# Designing an antibody against KhpA

How does an antibody grip a surface that mixes acidic, basic and polar groups with only scattered hydrophobic side chains? Polar groups give up water when buried, so they need well-placed partners in return. That is the problem posed by this site on KhpA, an RNA-binding protein from Actinomycetota. Every structure and outcome here is computed rather than measured.

Target, possibly a single domain: MAEAPAGEADGGQGLVAATLTYIAKALVEHPDDVEVSTSPGDGATTVFRLQVNNEDMGRVIGRHGRTARAIRQVTRAAAAKAGVSVYIEIVG

Starting antibody Fv: VH: QVQLVQSGAEVKKPGSSVKVSCKASGYTLKKYANHWVRQAPGQGLEWIGWIYLKGGMTEYNEKFKGKATITADESTNTAYMELSSLRSEDTAVYYCARVKGIAPLQYWGQGTLVTVSS VL: DIQMTQSPSTLSASVGDRVTITCRSSQSFLYISGNNYIEWYQQKPGKAPKLLIYKASRRASGVPARFSGSGSGTEFTLTISSLQPDDFATYYCFQSGFNSATFGQGTKVEVK

Predicted complex (target, then binder):
Amino acid sequence: MAEAPAGEADGGQGLVAATLTYIAKALVEHPDDVEVSTSPGDGATTVFRLQVNNEDMGRVIGRHGRTARAIRQVTRAAAAKAGVSVYIEIVG
Amino acid sequence: QVQLVQSGAEVKKPGSSVKVSCKASGYTLKKYANHWVRQAPGQGLEWIGWIYLKGGMTEYNEKFKGKATITADESTNTAYMELSSLRSEDTAVYYCARVKGIAPLQYWGQGTLVTVSS
Amino acid sequence: DIQMTQSPSTLSASVGDRVTITCRSSQSFLYISGNNYIEWYQQKPGKAPKLLIYKASRRASGVPARFSGSGSGTEFTLTISSLQPDDFATYYCFQSGFNSATFGQGTKVEVK
């Protein structure tokens, strides 16, 4: 069972953030513009926000949203392994 | 060069709706997120939401969920914002804008005044 | 719910003055990178806002060097090192990178 997430971003959340960051940087043409942030969600859920250079939005979203769904699936798998409840957002 | 040209001023009665257009040139609208911002007379700027058409994605300021509907038409390279159930406090200039890079709103339309009289 | 509070609301100044405007957010938006996504916009009556500063401290293309931004966490400043006649306007801070992206209420810089 994960510790209470009151203001802490390490442990399991660190793995989720690292996974999301790594995947996004691999997909984009502007890896130095990849940003990941966290904030509290409903209940024990942590909201992870991915932001990329606007010219890279298509690479992260993909055709019919397929890439975005794949990113969420892999990131949620990392979250499950770490015992963390997450919500993944892509911000424009 | 990037330009955003908005539809003309509108005068509306309370309870009606309005649809403001924002025609993009110098870029392909569906490839970039397009934002909407409003400004009531004598007041500050208020972010409404954005659309990324290629991904079928929208996001709204919570205040405007159920009030504003942001859409876009790829074939005319035009974004739209519709406001429903208009009230006098919806009187404002409405701007469309586009991000450059990651976050900043570099490119702005000229604004559209919507006046709701009652 | 994030709120952006600017001070002062109105500032009277003369050409040549150093002008400082402060923007305070009610909470920090944490990027793992440590970057702060605060922008400053200039707006003149009847015109759309114009981007001056992004990422808290970066000047947008074509913005004169007398404009600078600084700050981190919850407090950010816009400084005009030597006010010019073209700089009398209203200035807005904006925090982006959160779902409820928010403008400050604005600061009007007017002729003394």

Numbering is sequential along each chain. Antibody residues are marked heavy-chain or light-chain; unmarked residues belong to KhpA. Each candidate is compared with the baseline, the best design so far.

## Across the binding face

Problem: How does light-chain L30H fare together with light-chain K55S?

Solution: Predicted affinity is far lower. Light-chain L30 only grazes V36, S37 and T38, and light-chain K55 only grazes D33, yet the candidate has no reliable pose. Losing a positive charge near an acidic patch may matter, but neither substitution is isolated.

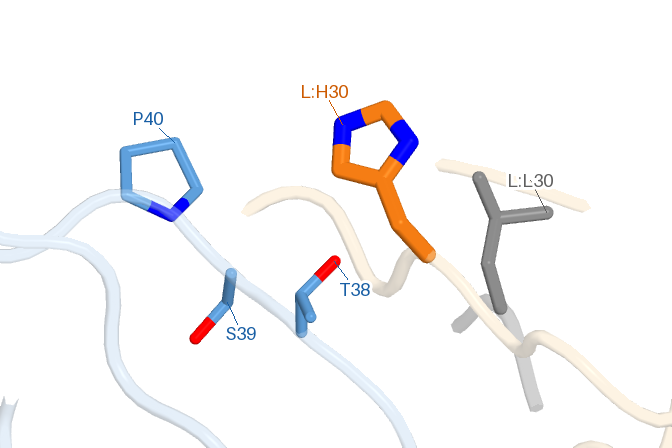
Light-chain L30H near T38, S39 and P40, with the old side chain gray, the new one orange and target residues blue. Throughout, dashed lines are the polar contacts of just the one model drawn; the description keeps to bonds found in a majority of the models.

Problem: What does heavy-chain W50L do?

Solution: It is expected to reduce affinity. The tryptophan, in CDR-H2, lies against V91 and G92 at KhpA's C-terminus, and with leucine the pose becomes uncertain. A smaller, branched side chain probably cannot replace that broad ring.

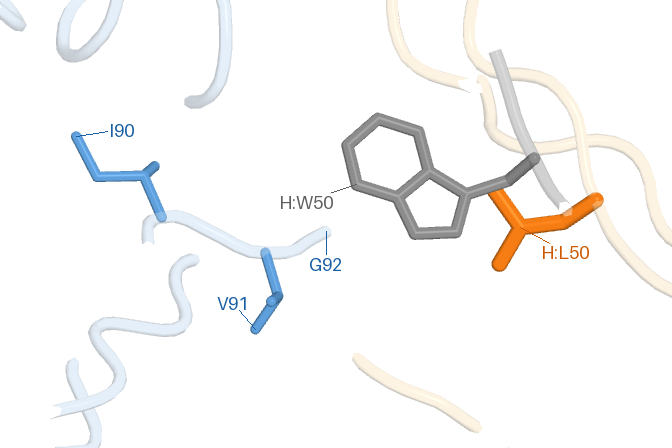
Heavy-chain W50L with I90, V91 and G92.

Problem: What follows from pairing heavy-chain V99Q and I102Y in CDR-H3?

Solution: The candidate scores far below the baseline. Heavy-chain V99 rests on N54, while heavy-chain I102 touches D33, E35, Q51 and V52. No dependable pose emerges with the replacements. Both are larger and more polar, so crowding is plausible at either position.

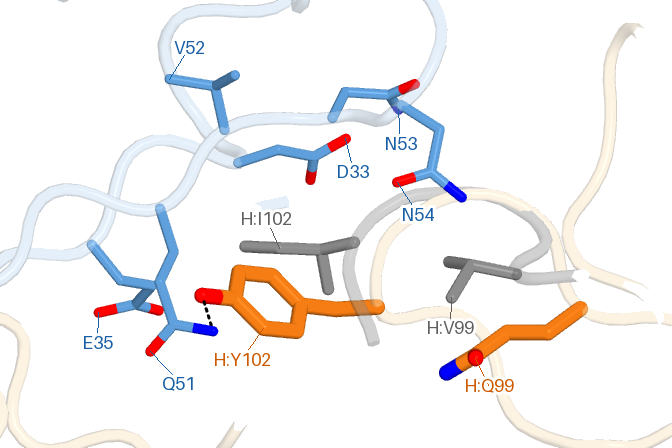
Heavy-chain V99Q and I102Y with D33, E35, Q51, V52 and N54.

## The heavy-chain loops

Problem: How does heavy-chain G56D change the prediction?

Solution: Predicted affinity is higher, and this becomes the baseline. The glycine has no consistent contact, whereas aspartate touches and hydrogen-bonds to H64, a natural partner for a carboxylate. Heavy-chain K54 also gains a backbone-to-backbone hydrogen bond with H64, and heavy-chain W50 reaches M57. The substitution seems to anchor CDR-H2 to this target loop.

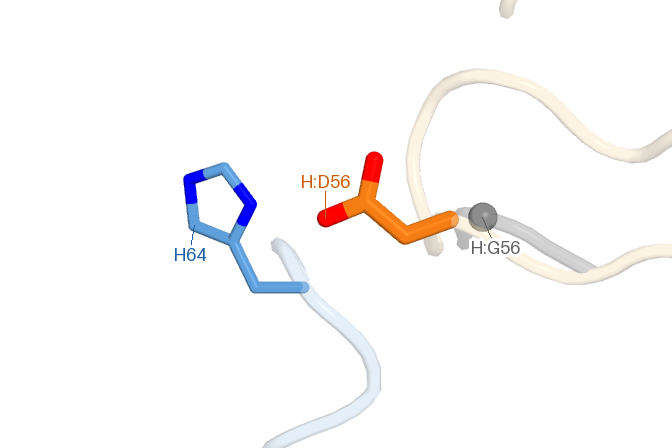
Heavy-chain G56D beside H64.

Problem: What is the effect of heavy-chain W50Y?

Solution: The candidate is predicted to bind more weakly. Tryptophan covers M57, V91 and G92, but tyrosine makes no lasting contact and the pose shifts. Despite some new contacts nearby, heavy-chain Y52 loses its packing on M57 and its hydrogen bond to the G58 backbone. Taken with the leucine result, this suggests that the position needs tryptophan's size and shape.

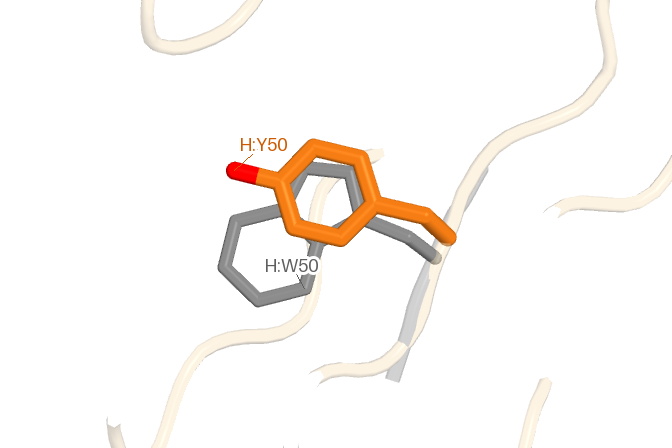
Heavy-chain W50Y, with the old binder overlaid on the new pose.

Problem: How does heavy-chain V99P compare?

Solution: It scores above the baseline and is carried forward. Proline sits against N54 as valine does, and light-chain Y31 gains packing on Q51. However, heavy-chain Y32 loses N54, and heavy-chain A33 loses both N54 and G92. The contacts alone do not explain the gain; proline may hold CDR-H3 in a favorable shape.

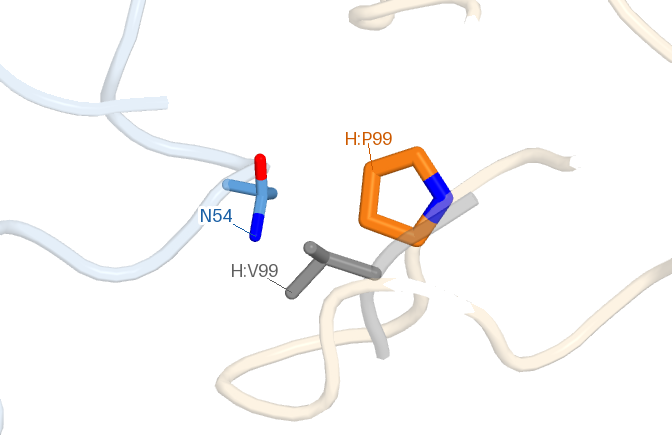
Heavy-chain V99P beside N54.

Problem: What happens with heavy-chain K54S?

Solution: The predicted effect is negative. Serine keeps the backbone hydrogen bond with H64, and the only loss is elsewhere, between light-chain Y31 and Q51. The local contacts leave the decline unexplained.

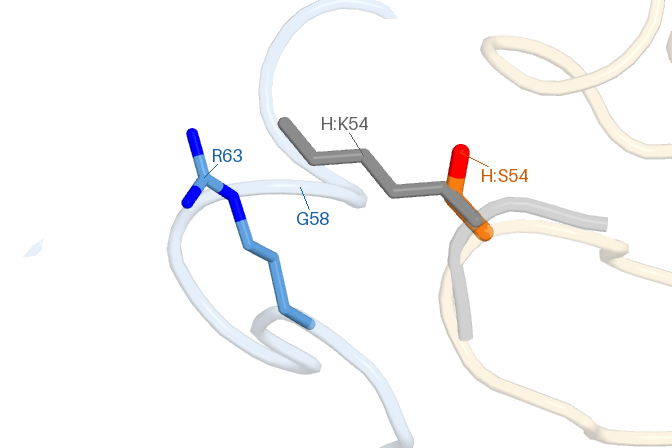
Heavy-chain K54S near G58 and R63.

## The light-chain loops and their partners

Problem: What does light-chain N99Y do in CDR-L3?

Solution: It is expected to reduce affinity sharply. The asparagine has no stable target contact in this baseline, yet tyrosine leaves the pose unresolved. The ring may be too bulky for the space beside the target's C-terminal strand.

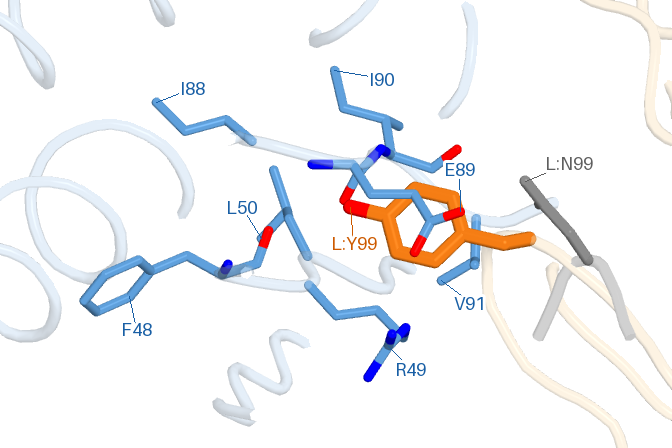
Light-chain N99Y near R49, E89, I90 and V91, overlaid on the earlier pose.

Problem: How do light-chain I32T and F98S perform together?

Solution: The pair is expected to enhance affinity, and both substitutions join the baseline. Threonine keeps isoleucine's packing and backbone pairing with V36 and adds a hydrogen bond to that residue's backbone, as a small hydroxyl side chain can beside an exposed strand. Serine touches R49, as phenylalanine does.

Elsewhere, light-chain L30 gains a backbone hydrogen bond to S37, light-chain F29 meets R49, and heavy-chain K54 meets R63. Heavy-chain W50 loses M57, and light-chain Y31 loses its hydrogen bond to Q51. Neither substitution can take the credit alone.

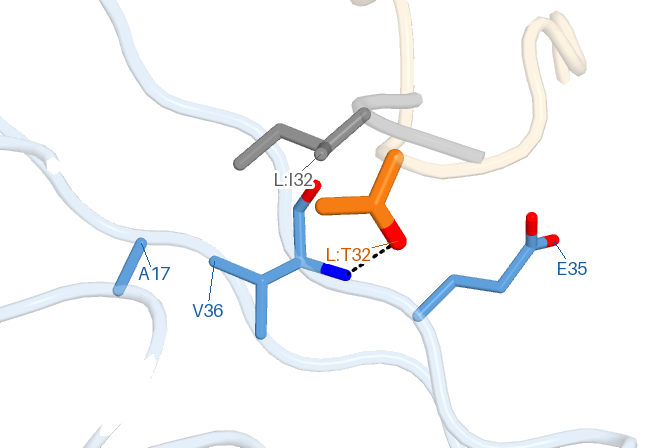
Light-chain I32T with A17, E35 and V36.

Problem: What comes of combining heavy-chain K54S with light-chain G34R?

Solution: Predicted affinity is much lower, and no trustworthy pose is found. In this baseline, heavy-chain K54 lies against R63 and pairs with the H64 backbone, while light-chain G34 has no regular contact. This candidate cannot separate their effects.

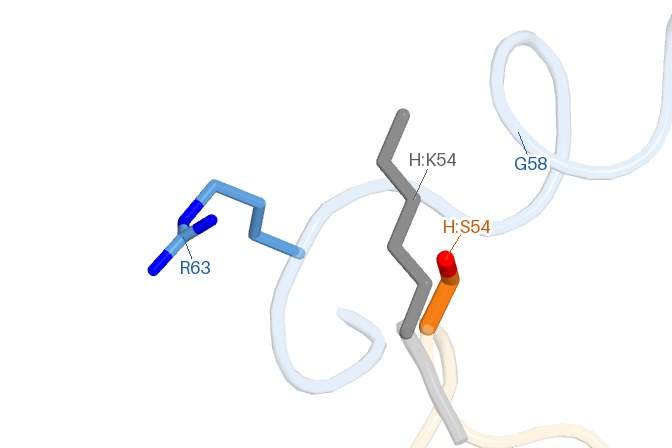
Heavy-chain K54S near G58 and R63, overlaid on the earlier pose.

Problem: And light-chain G34R alone?

Solution: It scores far below the baseline, again without a reliable pose, so this substitution suffices for a large loss. Although the glycine makes no consistent contact, it may permit a CDR-L1 turn or a close approach that arginine obstructs.

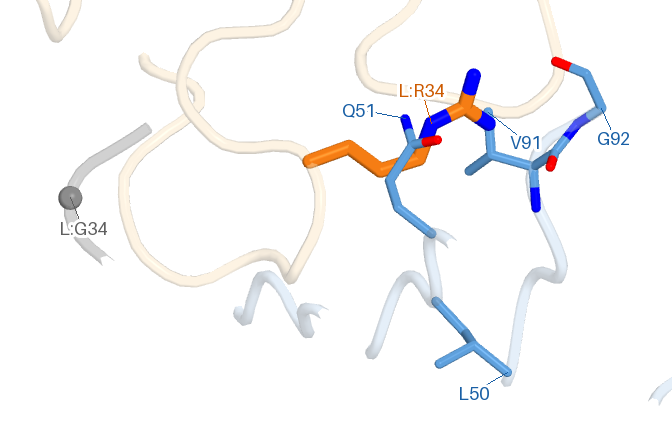
Light-chain G34R with L50, Q51, V91 and G92, overlaid on the earlier pose.

Problem: How does light-chain N35H fare alongside light-chain N99Y?

Solution: The candidate is predicted to bind far more weakly, and its pose is uncertain. Light-chain N35 touches and hydrogen-bonds to E35. Light-chain N99 now touches E89, bonds to it through its own backbone, and hydrogen-bonds to the I90 and G92 backbones. Both polar networks are at risk, but histidine's share of the loss is unknown.

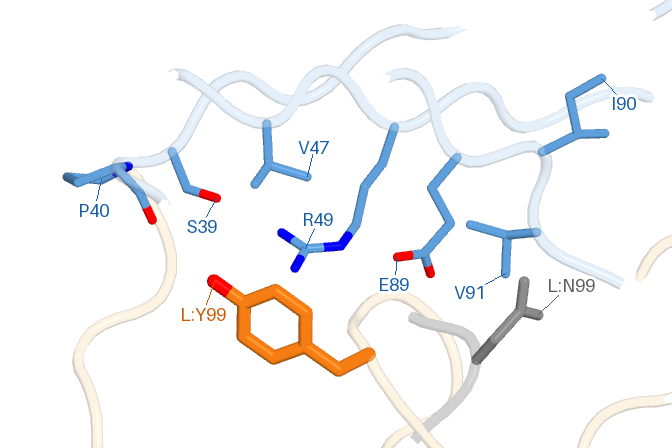
Light-chain N99Y near R49, E89, I90 and V91, overlaid on the earlier pose.

Problem: What results from heavy-chain K30S with light-chain L30P?

Solution: The predicted effect is strongly negative, with no convincing pose. Heavy-chain K30 has no persistent contact, but light-chain L30 makes a backbone hydrogen bond to S37. Proline lacks an amide hydrogen and restricts the backbone, making it the likelier cause, though it is not tested alone.

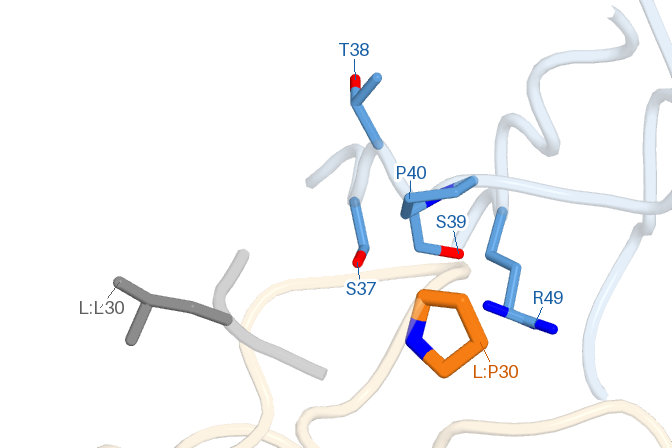
Light-chain L30P with S37, T38, S39 and R49, overlaid on the earlier pose.

## The third loops and the aromatic contacts

Problem: What does heavy-chain K100A change?

Solution: Predicted affinity is essentially unchanged, and the baseline stays. Lysine has no steady contact and alanine merely brushes N54, so this CDR-H3 side chain appears to contribute little.

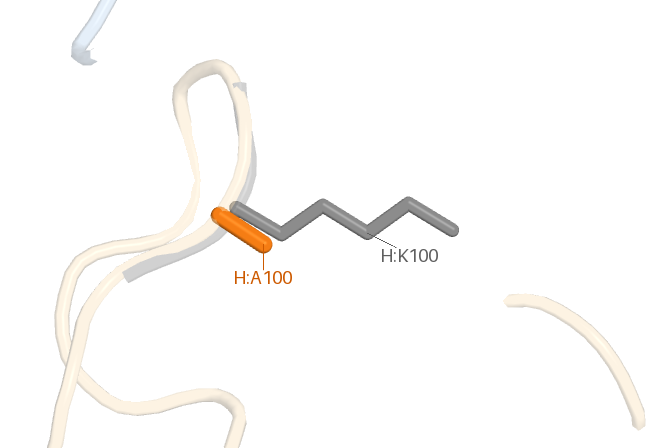
Heavy-chain K100A, with no target residue close enough to show.

Problem: How does light-chain N99Y alone fare on the present baseline?

Solution: It scores far below it. Tyrosine touches E89 and I90 and keeps the hydrogen bond to the I90 backbone, but the bonds to E89 and G92 disappear. Heavy-chain K54 also loses R63. Since tyrosine was costly even before asparagine made those bonds, poor fit of the ring is the more general inference.

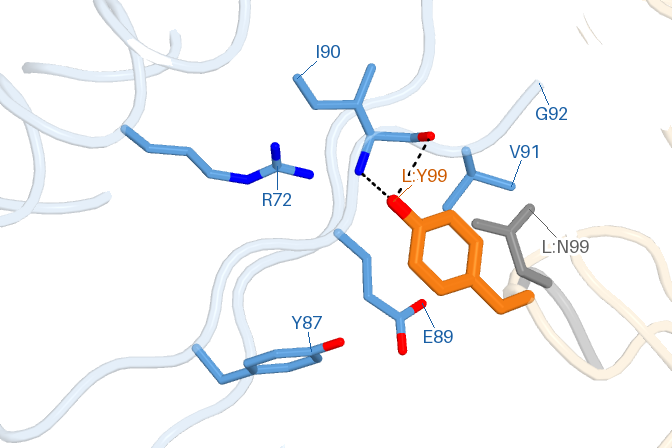
Light-chain N99Y with R72, Y87, E89, I90, V91 and G92.

Problem: What is the effect of heavy-chain Y52Q with light-chain Y31N?

Solution: The pair is expected to reduce affinity greatly, and no credible pose remains. Heavy-chain Y52 covers M57 and I61 and hydrogen-bonds to the G58 backbone. Light-chain Y31 spans E35, V36, S37, R49 and Q51. Amides probably cannot replace these broad aromatic surfaces, though the individual costs are unknown.

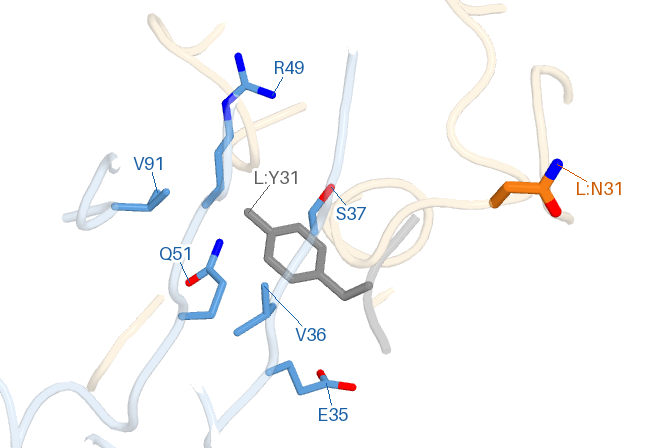
Light-chain Y31N with E35, V36, S37, R49 and Q51, overlaid on the earlier pose.

## What KhpA wants from a binder

The best design carries heavy-chain G56D and V99P with light-chain I32T and F98S. Its predicted affinity is far higher than the starting antibody's, and its modelled interface is confident.

Final sequence: VH: QVQLVQSGAEVKKPGSSVKVSCKASGYTLKKYANHWVRQAPGQGLEWIGWIYLKGDMTEYNEKFKGKATITADESTNTAYMELSSLRSEDTAVYYCARPKGIAPLQYWGQGTLVTVSS VL: DIQMTQSPSTLSASVGDRVTITCRSSQSFLYTSGNNYIEWYQQKPGKAPKLLIYKASRRASGVPARFSGSGSGTEFTLTISSLQPDDFATYYCFQSGSNSATFGQGTKVEVK

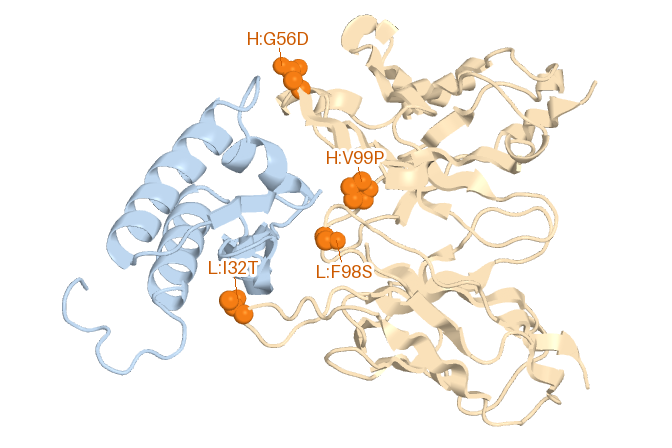
The final complex, with the target pale blue, the binder pale orange and side chains that differ from the start as orange spheres.

On the heavy-chain side, the predictions favor tryptophan at 50 against G92, aspartate at 56 facing H64, lysine at 54 beside R63, and proline at 99 against N54. Heavy-chain G101 adds backbone bonds to N54, and heavy-chain Y52 covers M57 and I61.

On the light-chain side, they favor small polar residues along the target's strands: threonine at 32 paired with V36, serine at 98 by R49 (these two tested only together), and asparagine at 99 by the C-terminus. Light-chain Y31 supplies broad packing, while light-chain S33, N35 and Y37 hydrogen-bond to E35 and light-chain K55 forms a salt bridge with it.

The predictions argue against shrinking heavy-chain W50 or K54 and against bulky replacements for light-chain G34 or N99. Paired substitutions also counsel caution about proline at light-chain 30, larger residues at heavy-chain 99 and 102, and removing the rings of heavy-chain Y52 and light-chain Y31.